# Nanobody substitutions against a Musa ankyrin repeat-containing protein

Target, an ankyrin repeat-containing protein from Musa (possibly one domain of it): MELVPELFTPMNRELLEAARSGDTNILGTSIPDVHVTAGGNSMLHIAAKQGHTDFCKRVLDLQPLLLPLKNARGDTPLHIAARAGHHQLVNDLISTATERSAQGDDRVRSLVQMANDVRNTALHEAVQNGHEQVVDALMAKAPGVSAVANNVNGVSPLFMAVECESVPIVRRLLEAGEASCDGPNGQTALHSAVLRNHGQYINYTSM

Starting nanobody, numbered sequentially along the chain: EVQLVESGGGLVQAGGSLRLSCVASGITVRDSFMAWYRQPPGNERDWVATIVEEVILYADSVKGRFTVSRDNAKNTLYLQMNSLEPEDTATYYCWDFRSKIWGQGTLVTVSS

A model of the two together, with the target as the first chain:
Amino acid sequence: MELVPELFTPMNRELLEAARSGDTNILGTSIPDVHVTAGGNSMLHIAAKQGHTDFCKRVLDLQPLLLPLKNARGDTPLHIAARAGHHQLVNDLISTATERSAQGDDRVRSLVQMANDVRNTALHEAVQNGHEQVVDALMAKAPGVSAVANNVNGVSPLFMAVECESVPIVRRLLEAGEASCDGPNGQTALHSAVLRNHGQYINYTSM
Amino acid sequence: EVQLVESGGGLVQAGGSLRLSCVASGITVRDSFMAWYRQPPGNERDWVATIVEEVILYADSVKGRFTVSRDNAKNTLYLQMNSLEPEDTATYYCWDFRSKIWGQGTLVTVSS
Repeated sequence: MELVPELFTPMNRELLEAARSGDTNILGTSIPDVHVTAGGNSMLHIAAKQGHTDFCKRVLDLQPLLLPLKNARGDTPLHIAARAGHHQLVNDLISTATERSAQGDDRVRSLVQMANDVRNTALHEAVQNGHEQVVDALMAKAPGVSAVANNVNGVSPLFMAVECESVPIVRRLLEAGEASCDGPNGQTALHSAVLRNHGQYINYTSM
Repeated sequence: EVQLVESGGGLVQAGGSLRLSCVASGITVRDSFMAWYRQPPGNERDWVATIVEEVILYADSVKGRFTVSRDNAKNTLYLQMNSLEPEDTATYYCWDFRSKIWGQGTLVTVSS
């Protein structure tokens, strides 16, 4: 019986530095193993944090299976790109999911709905960090479904946007429709808007 | 203990179809991050498809011809292979990312 190669390999210094700097020269034409840090971060996670779009594209060409890979915190590379505000990379990651899915498969939107260990989606991460262009990118690809998820505290992206006082993000989420107003302990986005004295939110959340 | 058992391989003519099964124990397929790989004779292992939650991704070489699915009641991952070509000849393995366990593989031979 021939040995089946191990898939997981500890991240080495060369790949780590390449991912941090966006240096594609080391990538070659194939990478047979999945390399991860102690925190479960692949090259794609590391490069996504830095926004190295070209590096991420090359890694995805070589190892598309990294796209839905969760690190030790449950973050996919999409979570990390969204948290960091890299909207072009967010678009590229979603486009790769579309290209790699079966024709007519609605599950491409499932990448946008994946939740980390606190049940934040990438949309939660973008909203929490005020990244308007990332919100636009996520909403363009999965408009209704991404706005309805609640994290471990019962918080929807819309509630989070109201709490963060981000009028442009609140508007974007409401205009997409189907956004959940859910918040912690049964509090809704309307309750939060009243407490923060933001009348412009009340017109949106009372719908 | 995690165990993966592949089956369904065999000899098939070009253009034919086969369905591979990966029966799991020690993990729940519904909640797992799993993949299909294949190793052509004398060549390196190639990624075929990945499934995690509701996300399913395919290699370019098999997209449109292969379909991954789950049967949660049987705790089984499937690979439906249609329009088979001689280049699809390989030993097919399922893999679980969390447990880092391979199955033993099932040989698919596609004759011209």

All structures and binding changes described here are computational predictions, not experimental observations.

## CDR2 and CDR1

The first candidate combined Val52Phe and Glu54Asp in CDR2, ranked better than the starting design and became the current lead. Phe52 kept valine's contacts with target Pro68 and Met114 and also reached Lys70. Asp54 exchanged a salt bridge to target Arg107 for backbone hydrogen bonds with Arg107 and Ser110, while framework Trp102 gained target Leu7. The larger ring may have covered more surface, but neither substitution could be credited alone.

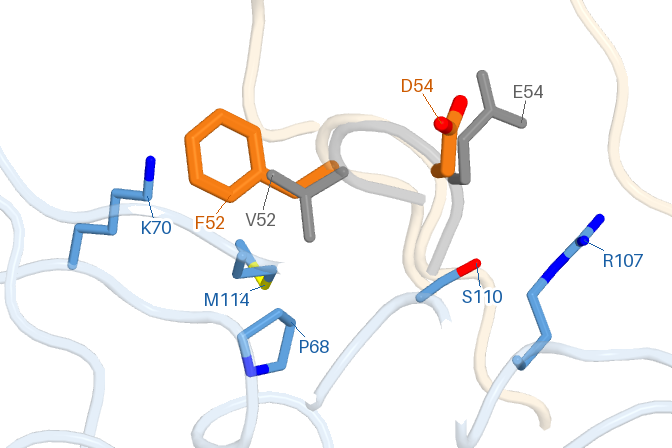
Val52Phe and Glu54Asp near target Pro68, Lys70, Arg107, Ser110 and Met114, with old side chains gray, new ones orange and target residues blue. In every panel, a dashed line is a polar contact in that particular model; the discussion ignores those that don't recur across predictions.

Phe33Ile, in CDR1, was predicted to diminish binding sharply. Phenylalanine had rested against target Pro68 and Leu69, whereas the variant could not be placed reliably. Isoleucine is also hydrophobic, so its shape, branched next to the backbone, may have been the difficulty.

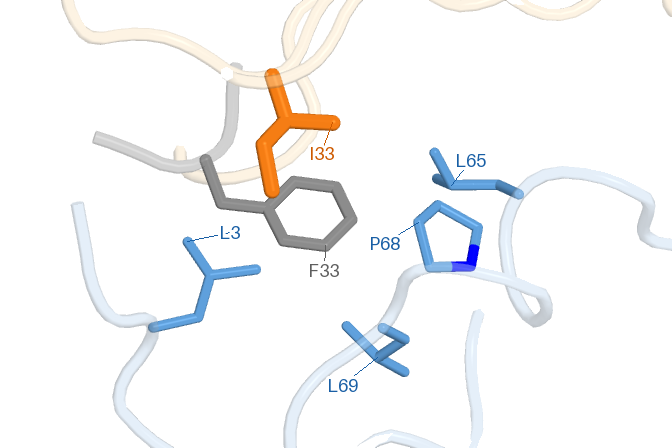
Phe33Ile with target Leu65, Pro68 and Leu69.

Leu57Phe, in CDR2, was far inferior by the score. Leucine had nestled against target Leu67, Pro68 and Arg100, and no dependable complex emerged with phenylalanine. The site may have been too tight for a rigid ring.

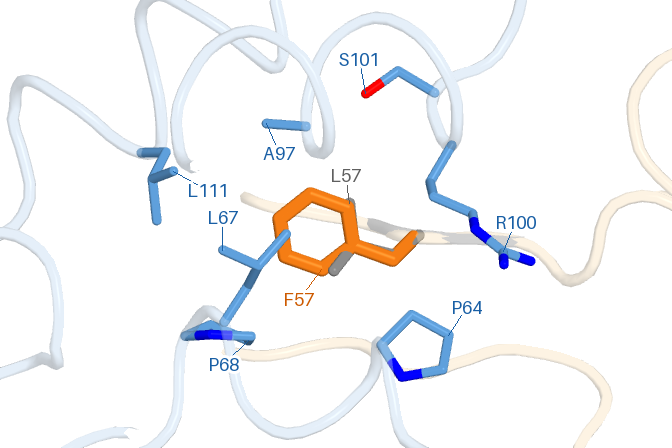
Leu57Phe overlaid on the earlier pose, near target Leu67, Pro68 and Arg100.

## CDR3 and the loops around target Pro68

Phe97Trp, in CDR3, ranked worse than the current lead. Phenylalanine had touched target Phe8 and Leu65; tryptophan kept Phe8 but otherwise turned to Val34, Val36 and Leu69. Reaching more residues brought no benefit, perhaps because the bulkier ring disturbed the surrounding fit.

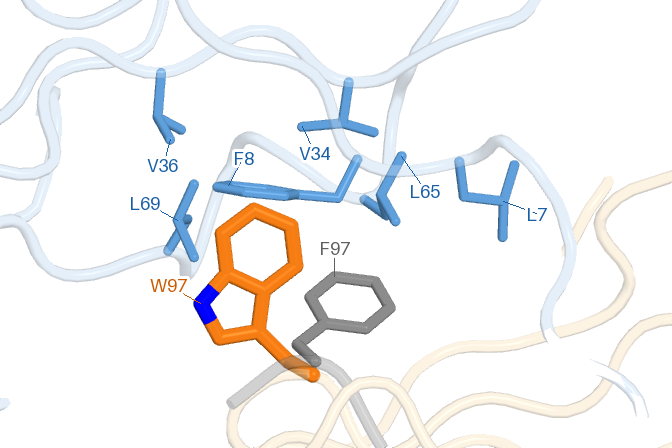
Phe97Trp among target Phe8, Val34, Val36, Leu65 and Leu69.

Phe33Lys was predicted to be very damaging. The ring that had met target Pro68 and Leu69 was gone, and the binding geometry became uncertain. Burying a charge against this nonpolar patch would probably have been costly.

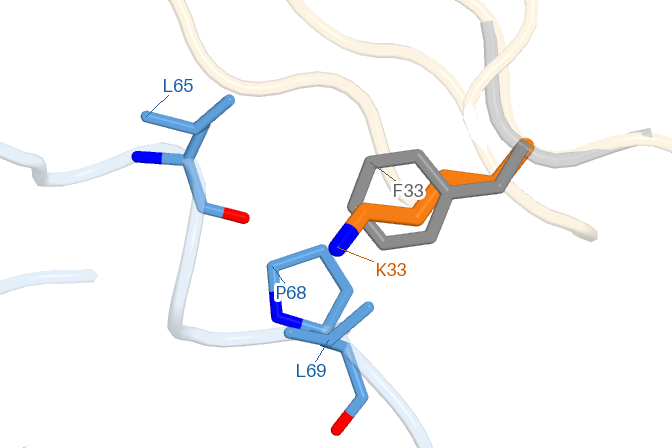
Phe33Lys overlaid on the earlier pose, near target Leu65, Pro68 and Leu69.

Phe52Leu ranked far worse. Leucine retained target Pro68 but lost Lys70 and Met114, and the binder's Asp54 and Ile56 both lost their contacts with target Arg107. The smaller side chain apparently could not span the same surface, which may have loosened neighboring CDR2 residues.

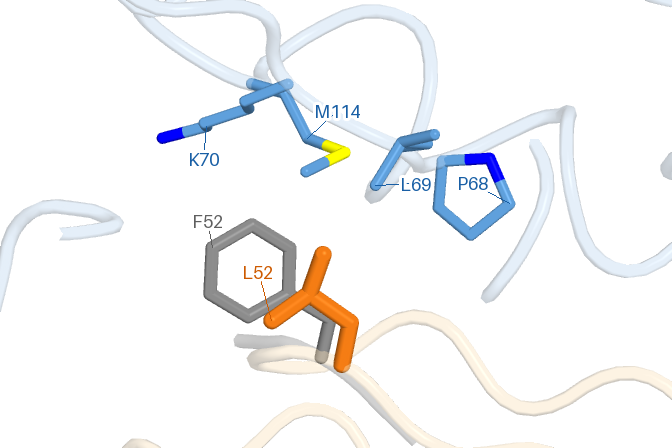
Phe52Leu with target Pro68, Lys70 and Met114.

Asp54Asn together with CDR3's Lys100Ile was predicted to be very harmful. Asp54 had made backbone hydrogen bonds with target Arg107 and Ser110, while Lys100 had formed a salt bridge with target Glu6 and leaned on Phe8. The variant had no trustworthy placement. Isoleucine cannot form that salt bridge, a plausible cost, although this candidate did not separate the substitutions.

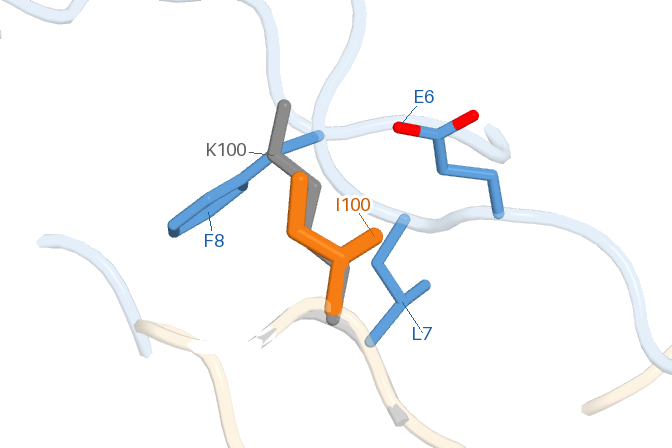
Lys100Ile overlaid on the earlier pose, near target Glu6, Leu7 and Phe8.

Phe52Tyr was predicted to be tolerated, ranking about level with the current lead, which stayed in place. Tyrosine met the same target residues: Pro68, Lys70 and Met114. Given the leucine result, the aromatic ring seemed to be what mattered, with the hydroxyl adding little.

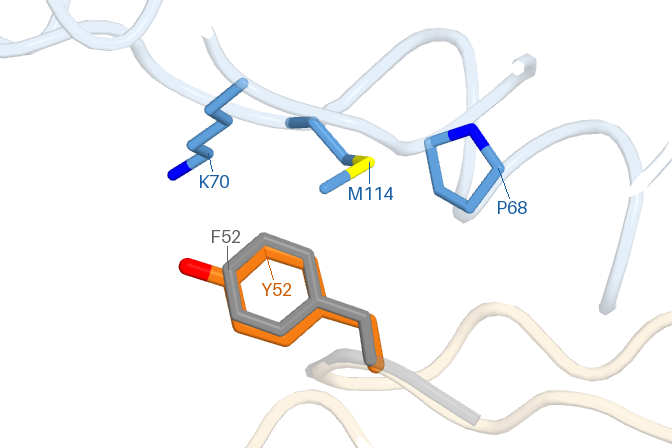
Phe52Tyr with target Pro68, Lys70 and Met114.

Phe97Pro was predicted to boost binding and was carried forward. Proline kept target Phe8 and traded Leu65 for Leu7, while the binder's Phe33 picked up Leu65. Elsewhere, binder Tyr37 lost target Leu7, and Asp54 and Ile56 lost their hold on target Arg107. The contacts alone did not explain the gain; a compact residue that stiffens the backbone may have suited CDR3.

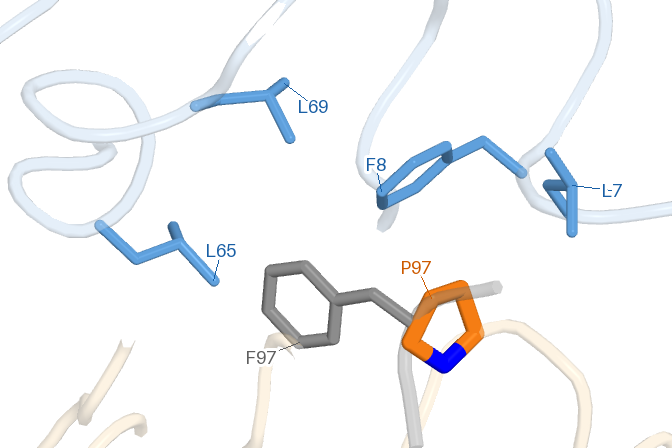
Phe97Pro with target Leu7, Phe8, Leu65 and Leu69.

## The surface around target Leu65 and Leu67

A candidate carrying Asp54Ser and Leu57Phe ranked far below the new lead. Asp54 had only grazed target Arg107 and Ser110, whereas Leu57 had sat against target Leu67, Pro68 and Arg100. No reliable arrangement was found for the variant. Leu57Phe had already fared badly alone, making it the likelier cause.

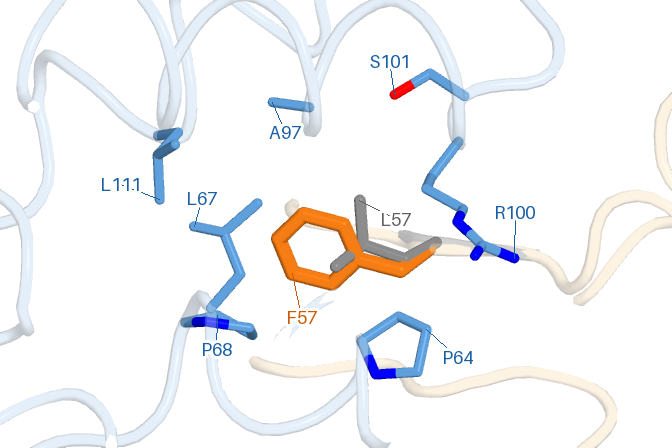
Leu57Phe overlaid on the earlier pose, beside target Leu67, Pro68 and Arg100.

Thr50Met in CDR2, paired with Pro97Tyr, was far inferior by the score. Methionine kept threonine's contact with target Leu65 and added Pro68. Tyrosine kept target Phe8 but exchanged Leu7 for Val34 and Leu69. Binder Ile56 regained target Arg107, and Trp95 lost target Phe8. Tyrosine's reach resembled that of tryptophan, again suggesting that bulk at 97 was unfavorable, though methionine may have contributed.

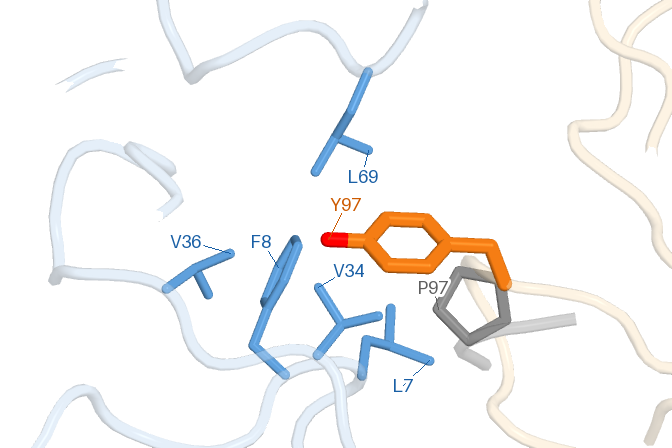
Pro97Tyr with target Leu7, Phe8, Val34 and Leu69.

Phe33Leu was predicted to be advantageous, and this candidate became the current lead. Leucine kept target Leu65 and Leu69 while releasing Pro68. Binder Tyr37 gained Leu65 as Trp47 lost it, and Trp95 lost target Phe8. Binder Arg98 now lay against Phe8 and formed a backbone-to-backbone hydrogen bond with it. A smaller hydrophobe may have let CDR3 settle differently. Leucine branches farther from the backbone than isoleucine, which could explain their contrasting results, although isoleucine had been tried before Pro97 was present.

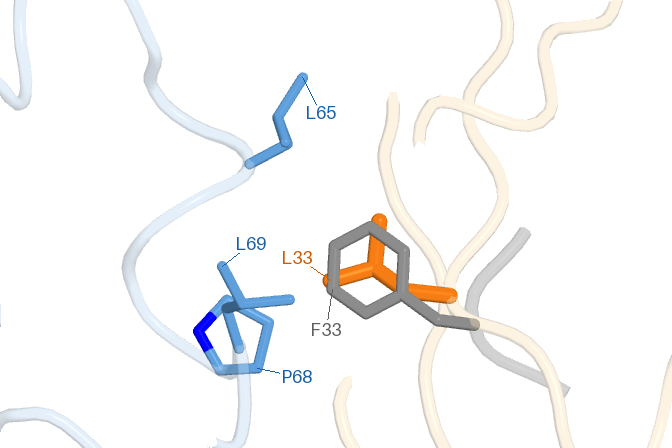
Phe33Leu with target Leu65, Pro68 and Leu69.

## CDR2 from target Lys70 to Ser110

Asp54Tyr with Leu57Tyr was predicted to diminish binding greatly. In the current lead, Asp54 again made backbone hydrogen bonds with target Arg107 and Ser110, and Leu57 touched target Leu67 and Arg100. The variant's position could not be established. Another ring at 57 fitted the idea of crowding, but Tyr54 could also have interfered.

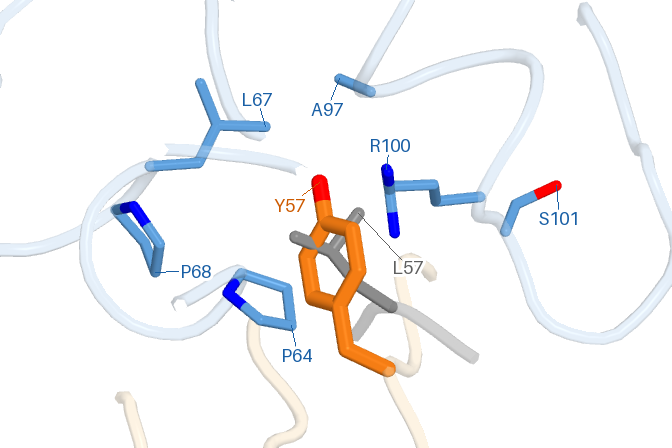
Leu57Tyr with target Leu67, Pro68 and Arg100.

Glu53Tyr ranked far worse. Glutamate had formed a salt bridge with target Lys70 and touched Met114, whereas tyrosine made no lasting contact. Binder Pro97 gained target Val34, and Tyr37 lost target Leu65. Removing the negative partner of Lys70 was the likeliest explanation.

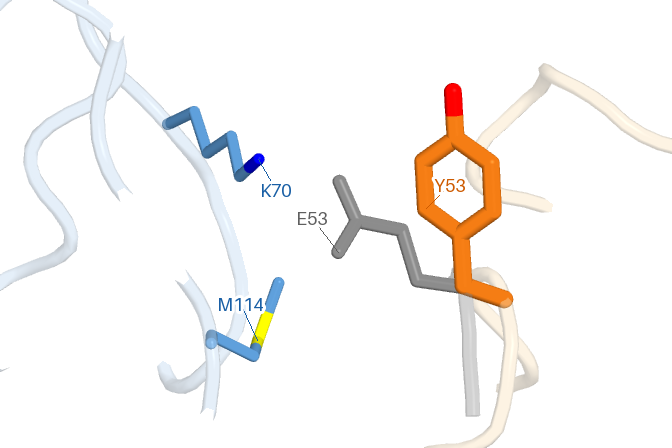
Glu53Tyr with target Lys70 and Met114.

Thr50Trp plus Leu57Val was predicted to be highly damaging. Thr50 had contacted target Leu65, and Leu57 target Leu67 and Arg100, but the variant gave no credible complex. Tryptophan may have been too large, valine too short, or both.

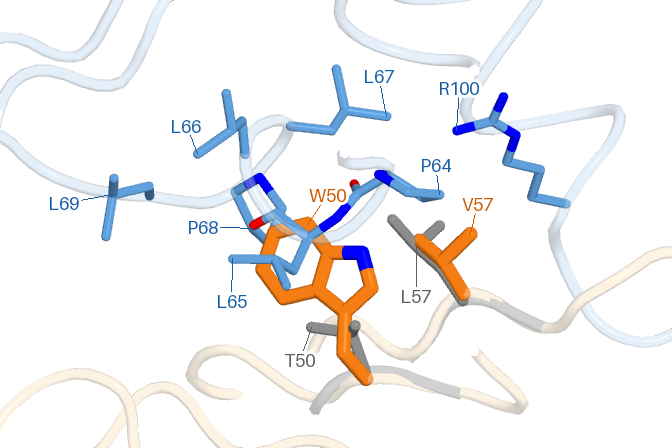
Thr50Trp and Leu57Val overlaid on the earlier pose, near target Leu65, Leu67 and Arg100.

Asp54Asn alone was predicted to be harmless, ranking about the same as the current lead without replacing it. Asparagine kept the backbone hydrogen bond with target Ser110 but not the one with Arg107. A negative charge therefore seemed unnecessary here. This pointed to Lys100Ile as the problem in the earlier pair, albeit on a different lead.

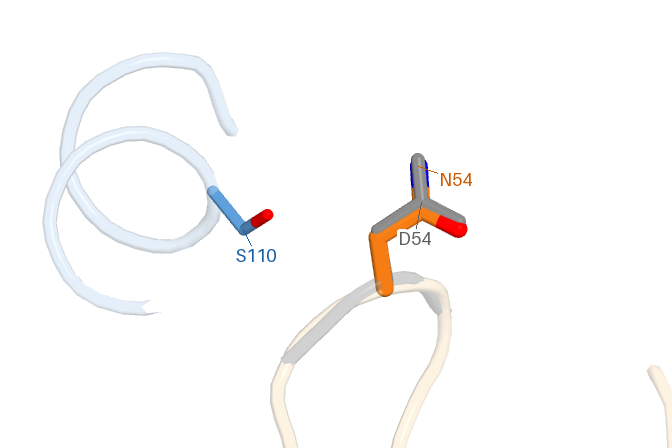
Asp54Asn with target Ser110.

## What the predictions favored

The best design carried Phe33Leu, Val52Phe, Glu54Asp and Phe97Pro. It ranked far better than the start, and its interface was predicted with confidence.

Its sequence: EVQLVESGGGLVQAGGSLRLSCVASGITVRDSLMAWYRQPPGNERDWVATIFEDVILYADSVKGRFTVSRDNAKNTLYLQMNSLEPEDTATYYCWDPRSKIWGQGTLVTVSS

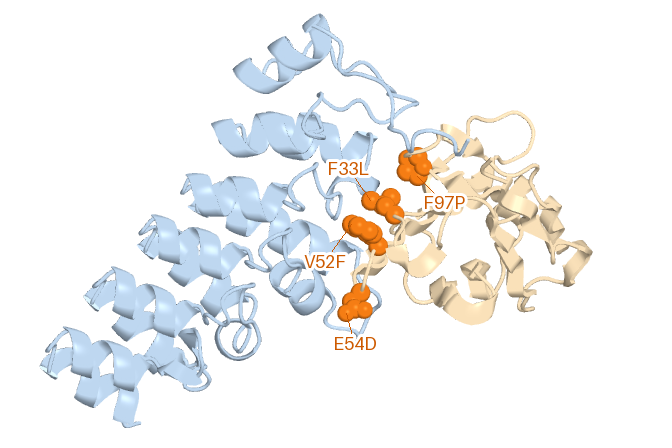
The final complex, with the target pale blue, the binder pale orange and side chains that differ from the start as orange spheres.

CDR2 carried much of the modelled interface. The predictions favored an aromatic ring at binder position 52 across target Pro68, Lys70 and Met114, glutamate at 53 opposite Lys70, and leucine at 57 against target Leu67 and Arg100. Position 54 accepted aspartate or asparagine. Binder Val55 covered target Pro68, Ser110, Leu111 and Met114, and Tyr58 hydrogen-bonded to the backbone of target Arg100, but neither was varied.

Around target Phe8, Leu65 and Leu69, the predictions favored modestly sized nonpolar residues: leucine at binder position 33 and proline at 97. They argued against isoleucine or lysine at 33, leucine at 52, tyrosine at 53, and rings at 57 or tryptophan at 97. Enlarging Thr50 and removing Lys100 also looked risky, though both were tried only in pairs. Overall, the predictions favored close fit and an intact charge pair with target Lys70 over added bulk.